Researcher: The target is a RelE/ParE family toxin of a type II toxin-antitoxin system, from an Acidimicrobiia bacterium.

Target sequence: MMPRRRDRVAPPPRKGGWDCRYASNAAANSWGQFGASVPNNIRSAWELITADPRNRSKRQHPLRGRFATATVNGIQLPQWQYEVTGGGRIWYCIDDDKKTIWVTAVHPGHPKATE

The starting minibinder, 82 residues long: VTRYRVVDQILTLAELREAIREQLEYYASPEGREFYSPEERRHEGPVQQLEFIIALASPEGSSAGYGAFSPEEVAELRALLA

Co-folded model of the target and the binder:
């Protein structure tokens, strides 16, 4: 659908940054739901992942074992995790050929027990 | 035998348990201990990782995670934290 008057302005891609797309409809729906509850956290995650998807930190690392890769559009790609909240995570694949991050899973996790 | 989908993986319960165990090995590794520890309450890495994967898994052919795990199956997966 073509952009129209009063539509939200989409920011242009950052020079040198990665595109970010949903690998599935399930990931898209989950991103929308989780993002609505923690919009600042999800925005920070998006900015950090698209700036450097291979950054390693306490919040961001590659997955291991059977989860270390996932197939996106018929191509097996490395899969990583970003910790959005204490329990909430994003899984994503890194597609170097398309310079694209494919979001494969989003979930808020479990609420913390009372401390 | 029930199978569970996690992204593109279709796993039996035993395979899912092993896949989770492989991921949890990260937190016992030198790198993982640098970022996550059993004593670090703010992150709760291994516990929250297990619960996140349990929440993602759904029965194959299911559209709404219907009875994804019995209480016994959840307990078996959570035993990985012991």
């Amino acid at each position: 659908m073509m952009p129209r008057r009063r539509d939200r302005v989409a920011p242009p891609p950052r020079k040198g940054g990665w595109d970010c797309r949903y690998a599935s409809n399930a990931a898209a729906n989950s991103w929308g739901q989780f993002g609505a509850s923690v919009p600042n956290n999800i925005r920070s995650a998006w900015e950090l992942i698209t700036a450097d998807p291979r950054n390693r930190s306490k919040r961001q690392h590659p997955l291991r074992g059977r989860f270390a890769t996932a197939t996106v559009n018929g191509i097996q790609l490395p899969q990583w995790q970003y910790e959005v909240t204490g329990g909430g995570r994003i899984w994503y694949c890194i597609d170097d050929d398309k310079k694209t991050i494919w979001v494969t899973a989003v979930h808020p996790g479990h609420p913390k027990a009372t401390e | 035998v029930t199978r569970y989908r996690v992204v593109d993986q279709i796993l039996t319960l035993a395979e899912l348990r092993e896949a989770i165990r492989e991921q949890l090995e990260y937190y016992a590794s030198p790198e993982g201990r640098e970022f996550y520890s059993p004593e670090e309450r703010r992150h709760e890495g291994p516990v929250q990782q297990l619960e996140f994967i349990i929440a993602l898994a759904s029965p194959e052919g299911s559209s709404a995670g219907y009875g994804a795990f019995s209480p016994e199956e959840v307990a078996e997966l959570r035993a990985l934290l012991a």

Where does it sit?

Modeller: Across the target's strands and adjoining loops. The binder's first strand and third helix meet target Phe67 and Trp91, its first helix follows the Leu63 to Phe67 loop, and its second reaches the basic Arg56 to Lys58 loop. All structures and outcomes here are computed, with binding inferred from how modelled interfaces score. Substitutions are always in the binder, and the baseline is the best design so far.

Researcher: What does Gln23Leu + Tyr27His do? In the first helix, Gln23 lies against target Leu63 and Arg64 and hydrogen-bonds to the Arg64 backbone, while Tyr27 grazes His61 and Gln81.

Modeller: It scores below the baseline. Leu23 only brushes the target, His27 has no stable partner, and binder Glu22 loses its hold on the loop. Leucine's side chain cannot hydrogen-bond, which may loosen this stretch.

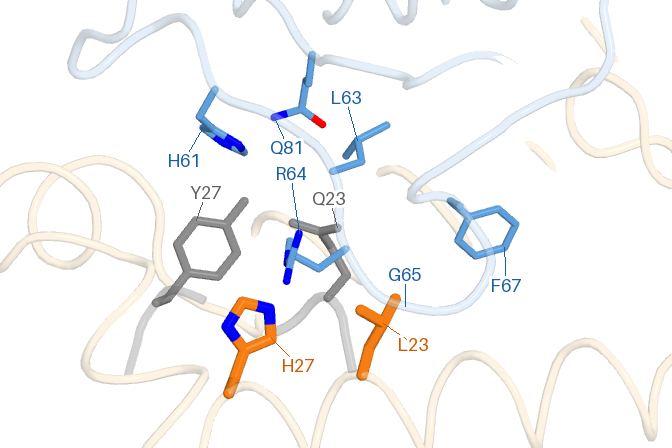
Gln23Leu + Tyr27His near target His61, Leu63 and Arg64, with old side chains gray, new ones orange and target residues blue. Throughout, dashed lines are the polar contacts of just the one model drawn; the text goes by what most predictions agree on, which may be fewer bonds.

Researcher: And Gln23Glu + Gln49Glu? Gln49, in the third helix, hydrogen-bonds to target Gln81.

Modeller: That falls far below the baseline. Glu23 still touches target Arg64, but both glutamines' hydrogen bonds disappear. Glutamate has a similar shape without the amide donor, which these partners may need.

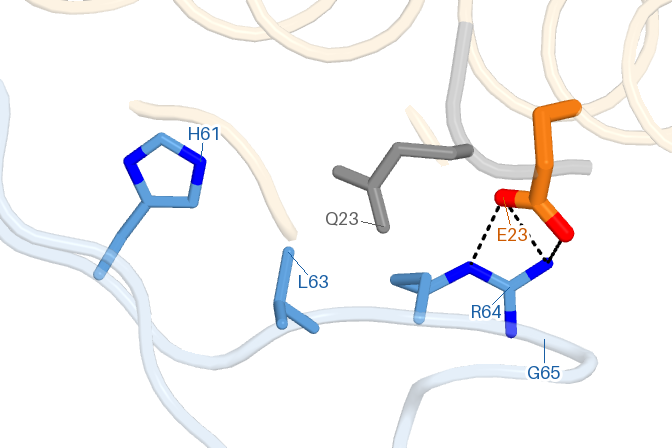
Gln23Glu beside target Leu63, Arg64 and Gly65.

Researcher: Ala19Val + Tyr26Arg changes first-helix residues that rest on target Arg66 and Phe67, and on His61 and Arg64, respectively. How does it fare?

Modeller: It scores far below, with no reliable placement of the binder. Valine might crowd a tight spot, or arginine might be repelled by the basic loop, but neither idea can be checked.

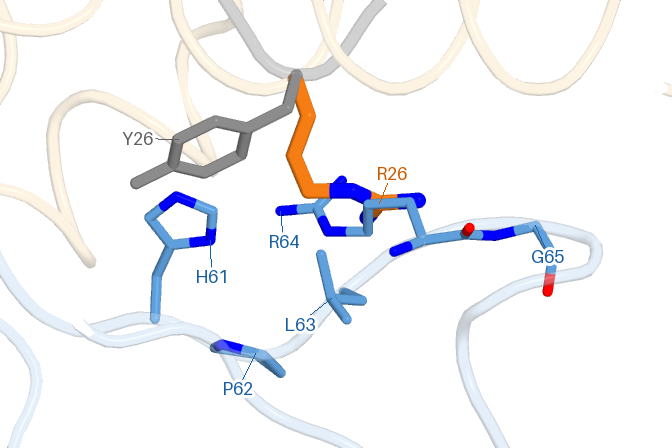
Tyr26Arg laid onto the earlier pose, near target His61 and Arg64.

Researcher: What about Asp8Gln + Leu16Tyr? Asp8, in a loop, touches target Ala70 and hydrogen-bonds to Thr71. Leu16, in the first helix, skims Phe67.

Modeller: The variant lands far below the baseline. Tyr16 settles against target Phe67, but Gln8 hardly reaches Thr71, and the binder moves, pulling its Val6 and Val7 off Trp91. The new aromatic contact apparently cannot repay those losses.

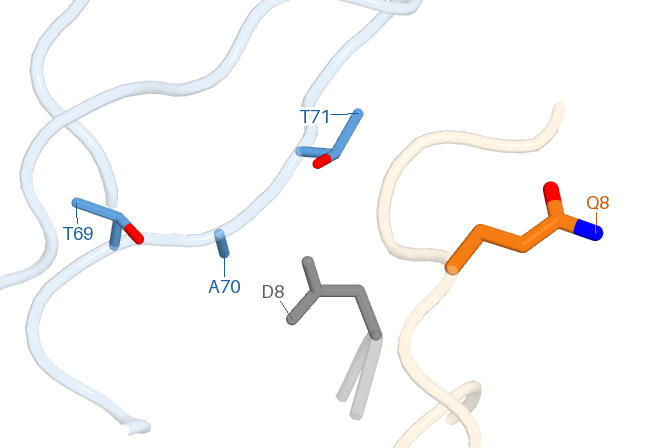
Asp8Gln beside target Thr69, Ala70 and Thr71.

Researcher: Does Ile20Glu + Glu44Pro matter? Ile20, in the first helix, just reaches target Phe67, and Glu44, in the third, has no regular partner.

Modeller: It scores far below. Neither new residue holds the target, and the pose changes. A charge in a nonpolar spot or a proline in a helix could disturb the binder's own structure.

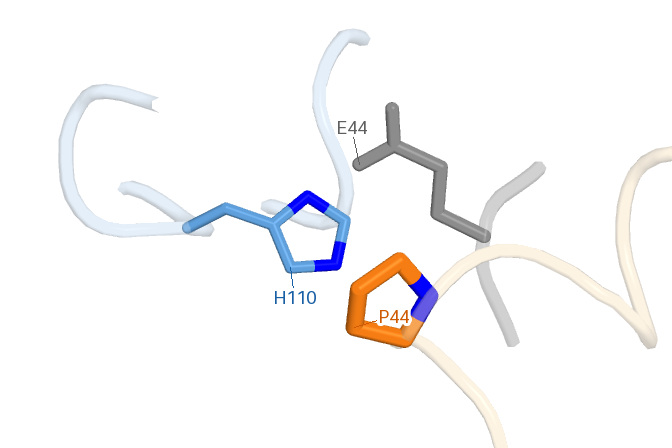
Glu44Pro near target His110, with the old binder laid onto the new pose.

Researcher: Then Tyr36Asn + Val74Ile? Tyr36, in a loop, hydrogen-bonds to target Glu83 and the Lys58 backbone. Val74, in the fourth helix, is off the interface.

Modeller: This scores above the baseline and replaces it. Neither new residue makes a lasting target contact, so the contacts leave the gain unexplained. The tyrosine's bonds appear dispensable.

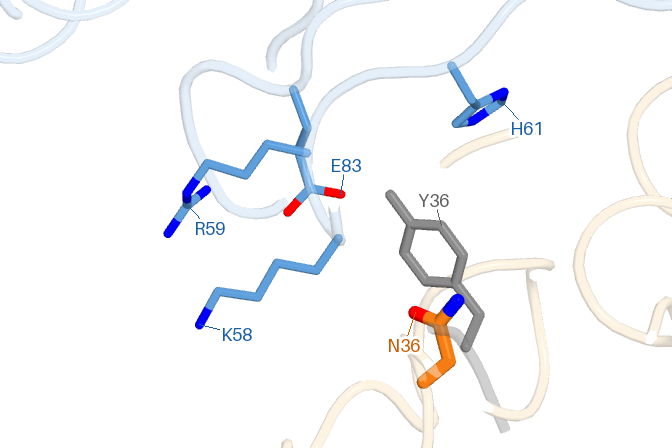
Tyr36Asn near target Lys58, His61 and Glu83.

Researcher: On that baseline, what of Gln23Asp + Gln48Glu? Gln23 still bonds to the target's Arg64 backbone, and Gln48, in the third helix, covers Gly86 and Gly87.

Modeller: It comes out far below. Asp23 only grazes target Arg64, and Glu48 leaves the glycines, scarcely reaching Arg89. Aspartate is shorter and cannot donate the bond, so nearby positive charge seems insufficient reason to add an acid.

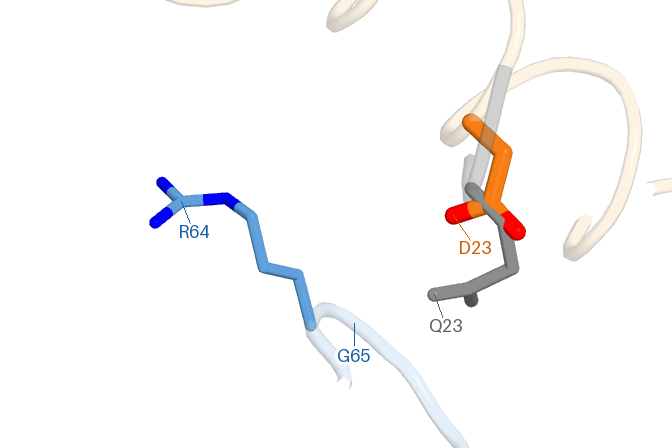
Gln23Asp near target Arg64 and Gly65, with the old binder laid onto the new pose.

Researcher: How about Glu22Lys + Phe52Tyr? Glu22 touches target Gly65 and bonds to the Arg66 backbone. Phe52, in the third helix, nestles against Arg89, Trp91 and His107.

Modeller: Far below the baseline, and the predicted pose is too uncertain to read. Lysine beside an arginine-rich loop is a plausible cause, though the tyrosine may contribute.

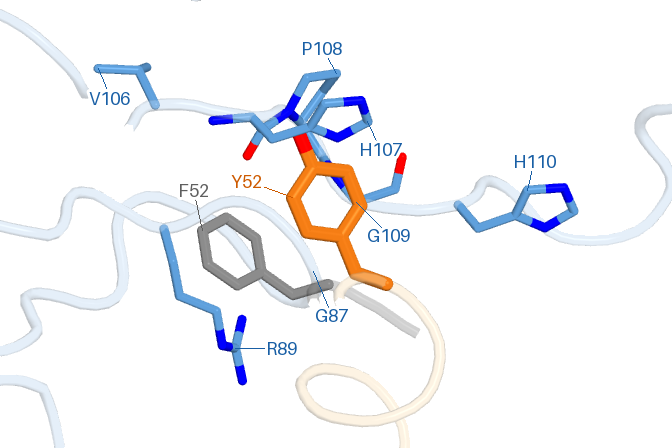
Phe52Tyr laid onto the earlier pose, near target Arg89 and His107.

Researcher: Consider Val6Met + Phe35Asp. Val6, in the first strand, contacts target Phe67 and Trp91. Phe35, in the second helix, lies along Arg56, Ser57 and Lys58.

Modeller: The score drops far below. The binder repositions, Met6 trades target Phe67 for Thr104, and Asp35 finds no steady partner. Binder Val7 and Asp8 also lose contacts, suggesting that the longer methionine displaces the strand.

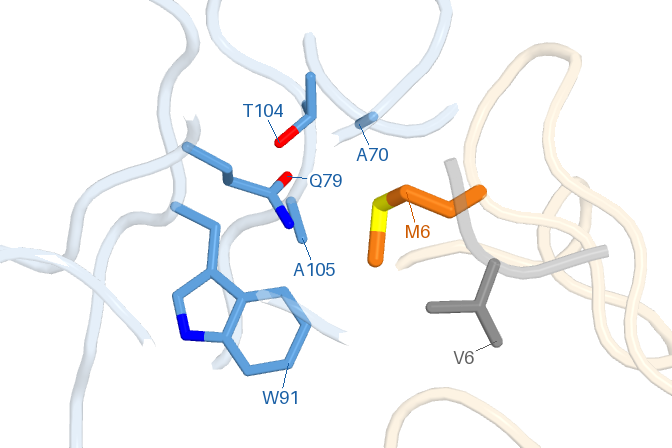
Val6Met near target Trp91 and Thr104, with the old binder laid onto the new pose.

Researcher: What if Phe52Tyr comes as Gly45Phe + Phe52Tyr? Gly45, in the third helix, is at the edge of target Arg89.

Modeller: That scores below the baseline. Phe45 meets target Arg89, while Tyr52 keeps the ring's contacts and bonds to the Arg89 backbone. However, binder Glu31 loses its salt bridge to Arg56. Tyrosine can apparently fit here, but local gains may cost contacts elsewhere.

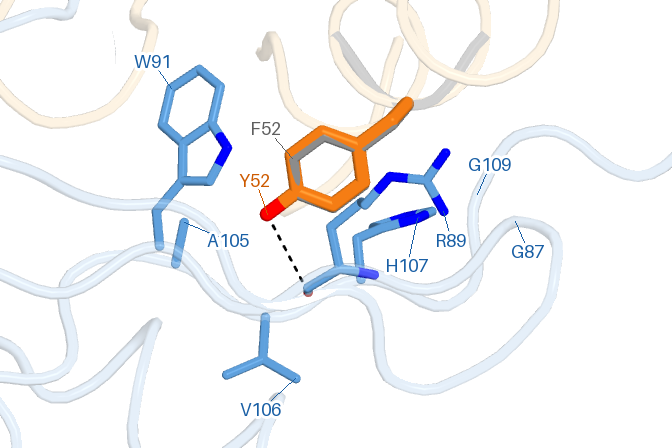
Phe52Tyr among target Arg89, Trp91 and His107.

Researcher: And Glu15Asp + Glu40Lys? Glu15 forms a salt bridge with target Arg66, and Glu40, in the third helix, forms one with Lys58.

Modeller: The pair ends up far below. Asp15 keeps its bridge, Lys40 barely reaches target Lys58, and the binder shifts its Val6 and Val7 off Trp91. Turning attraction into repulsion is the likelier cause.

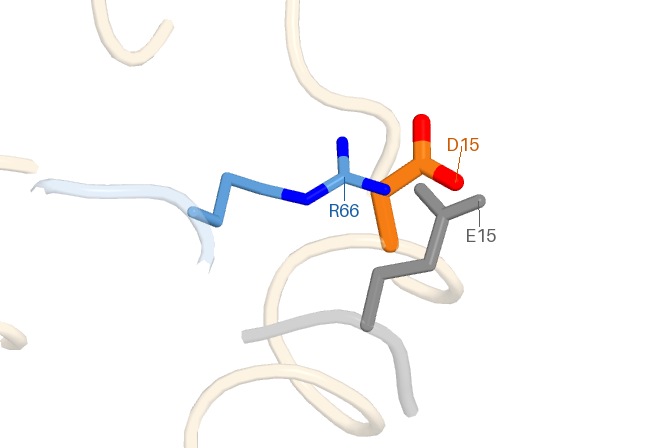
Glu15Asp beside target Arg66.

Researcher: What happens with Glu22Asp + Ile53Phe? Glu22 holds the target's Gly65 and Arg66, and Ile53, in the third helix, sits against Phe67 and Trp91.

Modeller: It scores far below the baseline. Asp22 loses the loop, perhaps for lack of reach. Phe53 retains both aromatic partners, but the pose moves and binder Val6 leaves Trp91, possibly crowded out.

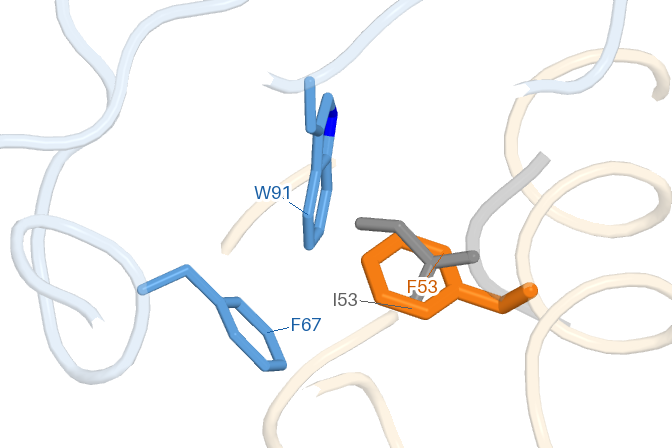
Ile53Phe against target Phe67 and Trp91.

Researcher: Take Val7Thr + Gln48Met. Val7, in a loop, touches target Trp91 and Thr104, while Gln48 covers Gly86 and Gly87.

Modeller: The result is far below. Thr7 keeps target Trp91 but loses Thr104, and Met48 only skims the glycines. A hydroxyl may suit the nonpolar patch poorly, while methionine lacks the amide that could complement an exposed backbone.

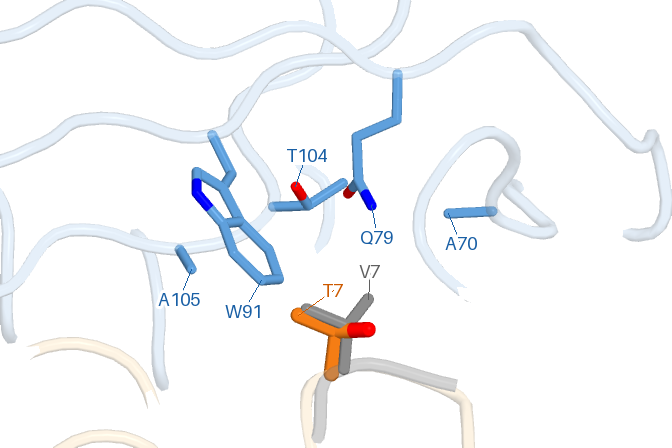
Val7Thr near target Trp91 and Thr104.

Researcher: What about Gly32Ala + Pro59Asp, in the second and third helices? Neither old residue steadily touches the target.

Modeller: The variant scores above the baseline and is carried forward. Asp59 rests on target His107 and hydrogen-bonds to it, while Ala32 has no stable partner. The new bond may help, as may replacing glycine and proline, which often destabilize helices.

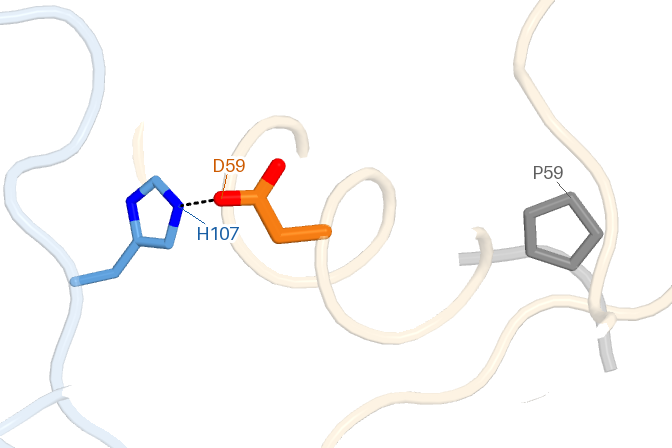
Pro59Asp beside target His107, with the old binder laid onto the new pose.

Researcher: From there, Glu31Lys + Ala55Pro? Glu31, in the second helix, pairs with target Arg56, and Ala55, in the third, touches His110.

Modeller: Far below the new baseline. Lys31 loses the salt bridge, and Pro55 meets target His107 instead of His110. Charge repulsion and a strained helix are both plausible.

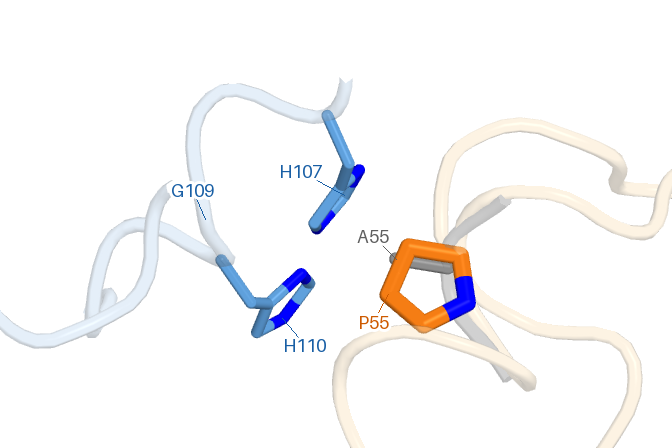
Ala55Pro near target His107 and His110.

Researcher: How does Ile20Leu + Ile53Leu compare? Ile20 grazes target Phe67, and Ile53 contacts both Phe67 and Trp91.

Modeller: It scores far below, despite the similar chemistry. Neither leucine stays in contact, and the binder shifts, its Glu22 leaving the target loop. Side-chain shape seems to matter here as well as hydrophobicity.

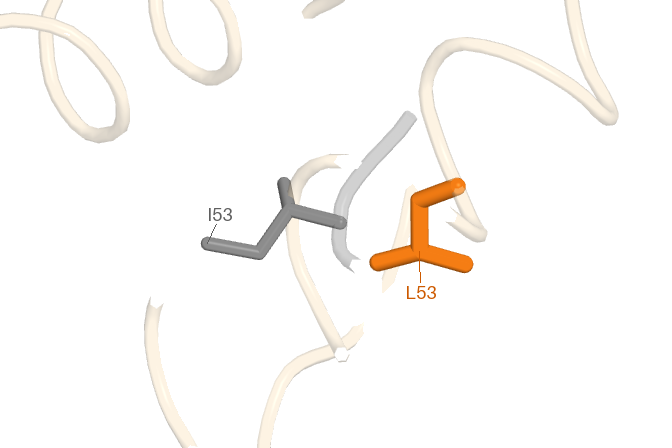
Ile53Leu with the old binder laid onto the new pose and no target residue close enough to draw.

Researcher: And Phe35Asp + Ala55Thr, changing the residues on the target's Arg56 to Lys58 loop and His110?

Modeller: This falls below the baseline. Asp35 forms a salt bridge with target Arg56 and a backbone bond with Lys58, and Thr55 hydrogen-bonds to His110. These polar contacts may not replace the surface that phenylalanine covers.

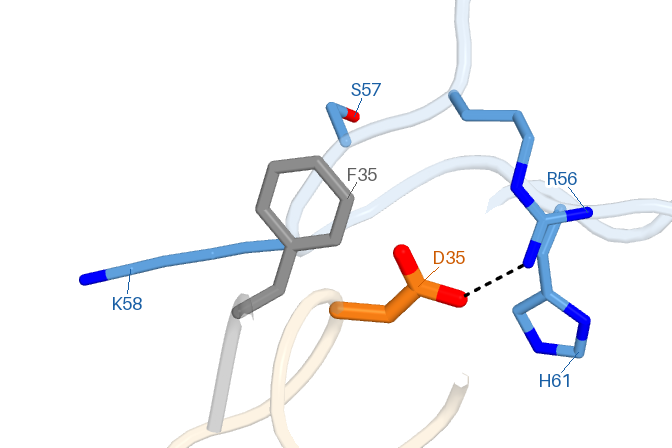
Phe35Asp beside target Arg56, Ser57 and Lys58.

Researcher: What of Glu25Ser + Asp59Leu? Glu25, in the first helix, brushes target Arg64, and Asp59 bonds to His107.

Modeller: It scores about level with the baseline, which stays. Ser25 hydrogen-bonds to target Arg64, while Leu59 hardly touches His107. Either the changes offset each other, or the aspartate's bond contributes little.

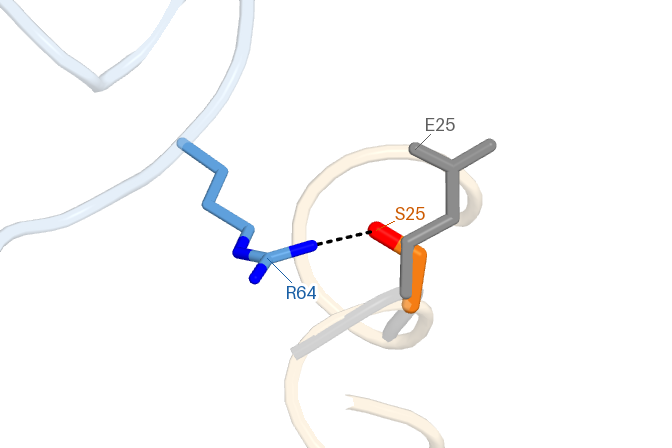
Glu25Ser beside target Arg64.

Researcher: And Glu22Ala + Leu56Phe? Glu22 bonds to the target's Arg66 backbone, and Leu56, in the third helix, rests on Ala105.

Modeller: The score is below the baseline. Phe56 adds target Val106, but Ala22 loses the backbone bond and binder Gln9 leaves Arg66. The extra packing probably cannot make up for a looser loop.

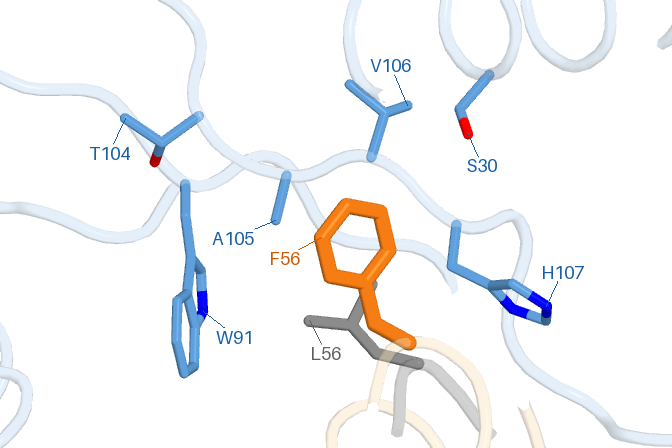
Leu56Phe near target Trp91, Ala105 and Val106.

Researcher: Which design is best overall?

Modeller: The one carrying Gly32Ala + Tyr36Asn + Pro59Asp + Val74Ile. It scores far above the start, with a confidently predicted interface.

Final sequence: VTRYRVVDQILTLAELREAIREQLEYYASPEAREFNSPEERRHEGPVQQLEFIIALASDEGSSAGYGAFSPEEIAELRALLA

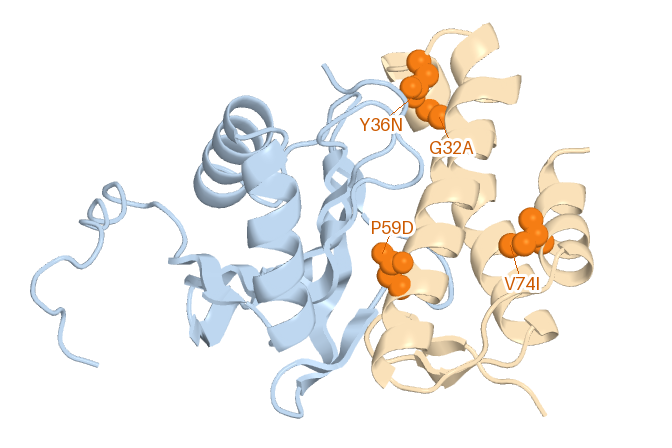
The final complex, with the target pale blue, the binder pale orange and side chains that differ from the start as orange spheres.

Researcher: What does this target want from a binder?

Modeller: Substitutions come in pairs, so individual preferences are inferences. The predictions favor closely fitted nonpolar side chains around target Phe67 and Trp91: binder Val6, Val7, Ile53 and the ring of Phe52, with small Ala19 on Phe67 and Leu56 on Ala105.

Along the target's Arg64 to Arg66 backbone, they favor the reach and hydrogen bonding of binder Glu22 and Gln23. Binder Asp8 suits target Thr71, and neutral amides at 48 and 49 suit the glycine loop and Gln81. The target's Arg56 and Lys58 are best met by acids at binder 31 and 40, with Phe35 lying along that loop. Binder 59 offers a contact with His107, though aspartate may not be essential.

The predictions disfavor positive charges facing the basic loops, acids in place of interface glutamines, new prolines in helices, and reshaping the nonpolar core. An added contact seldom pays when established ones are lost.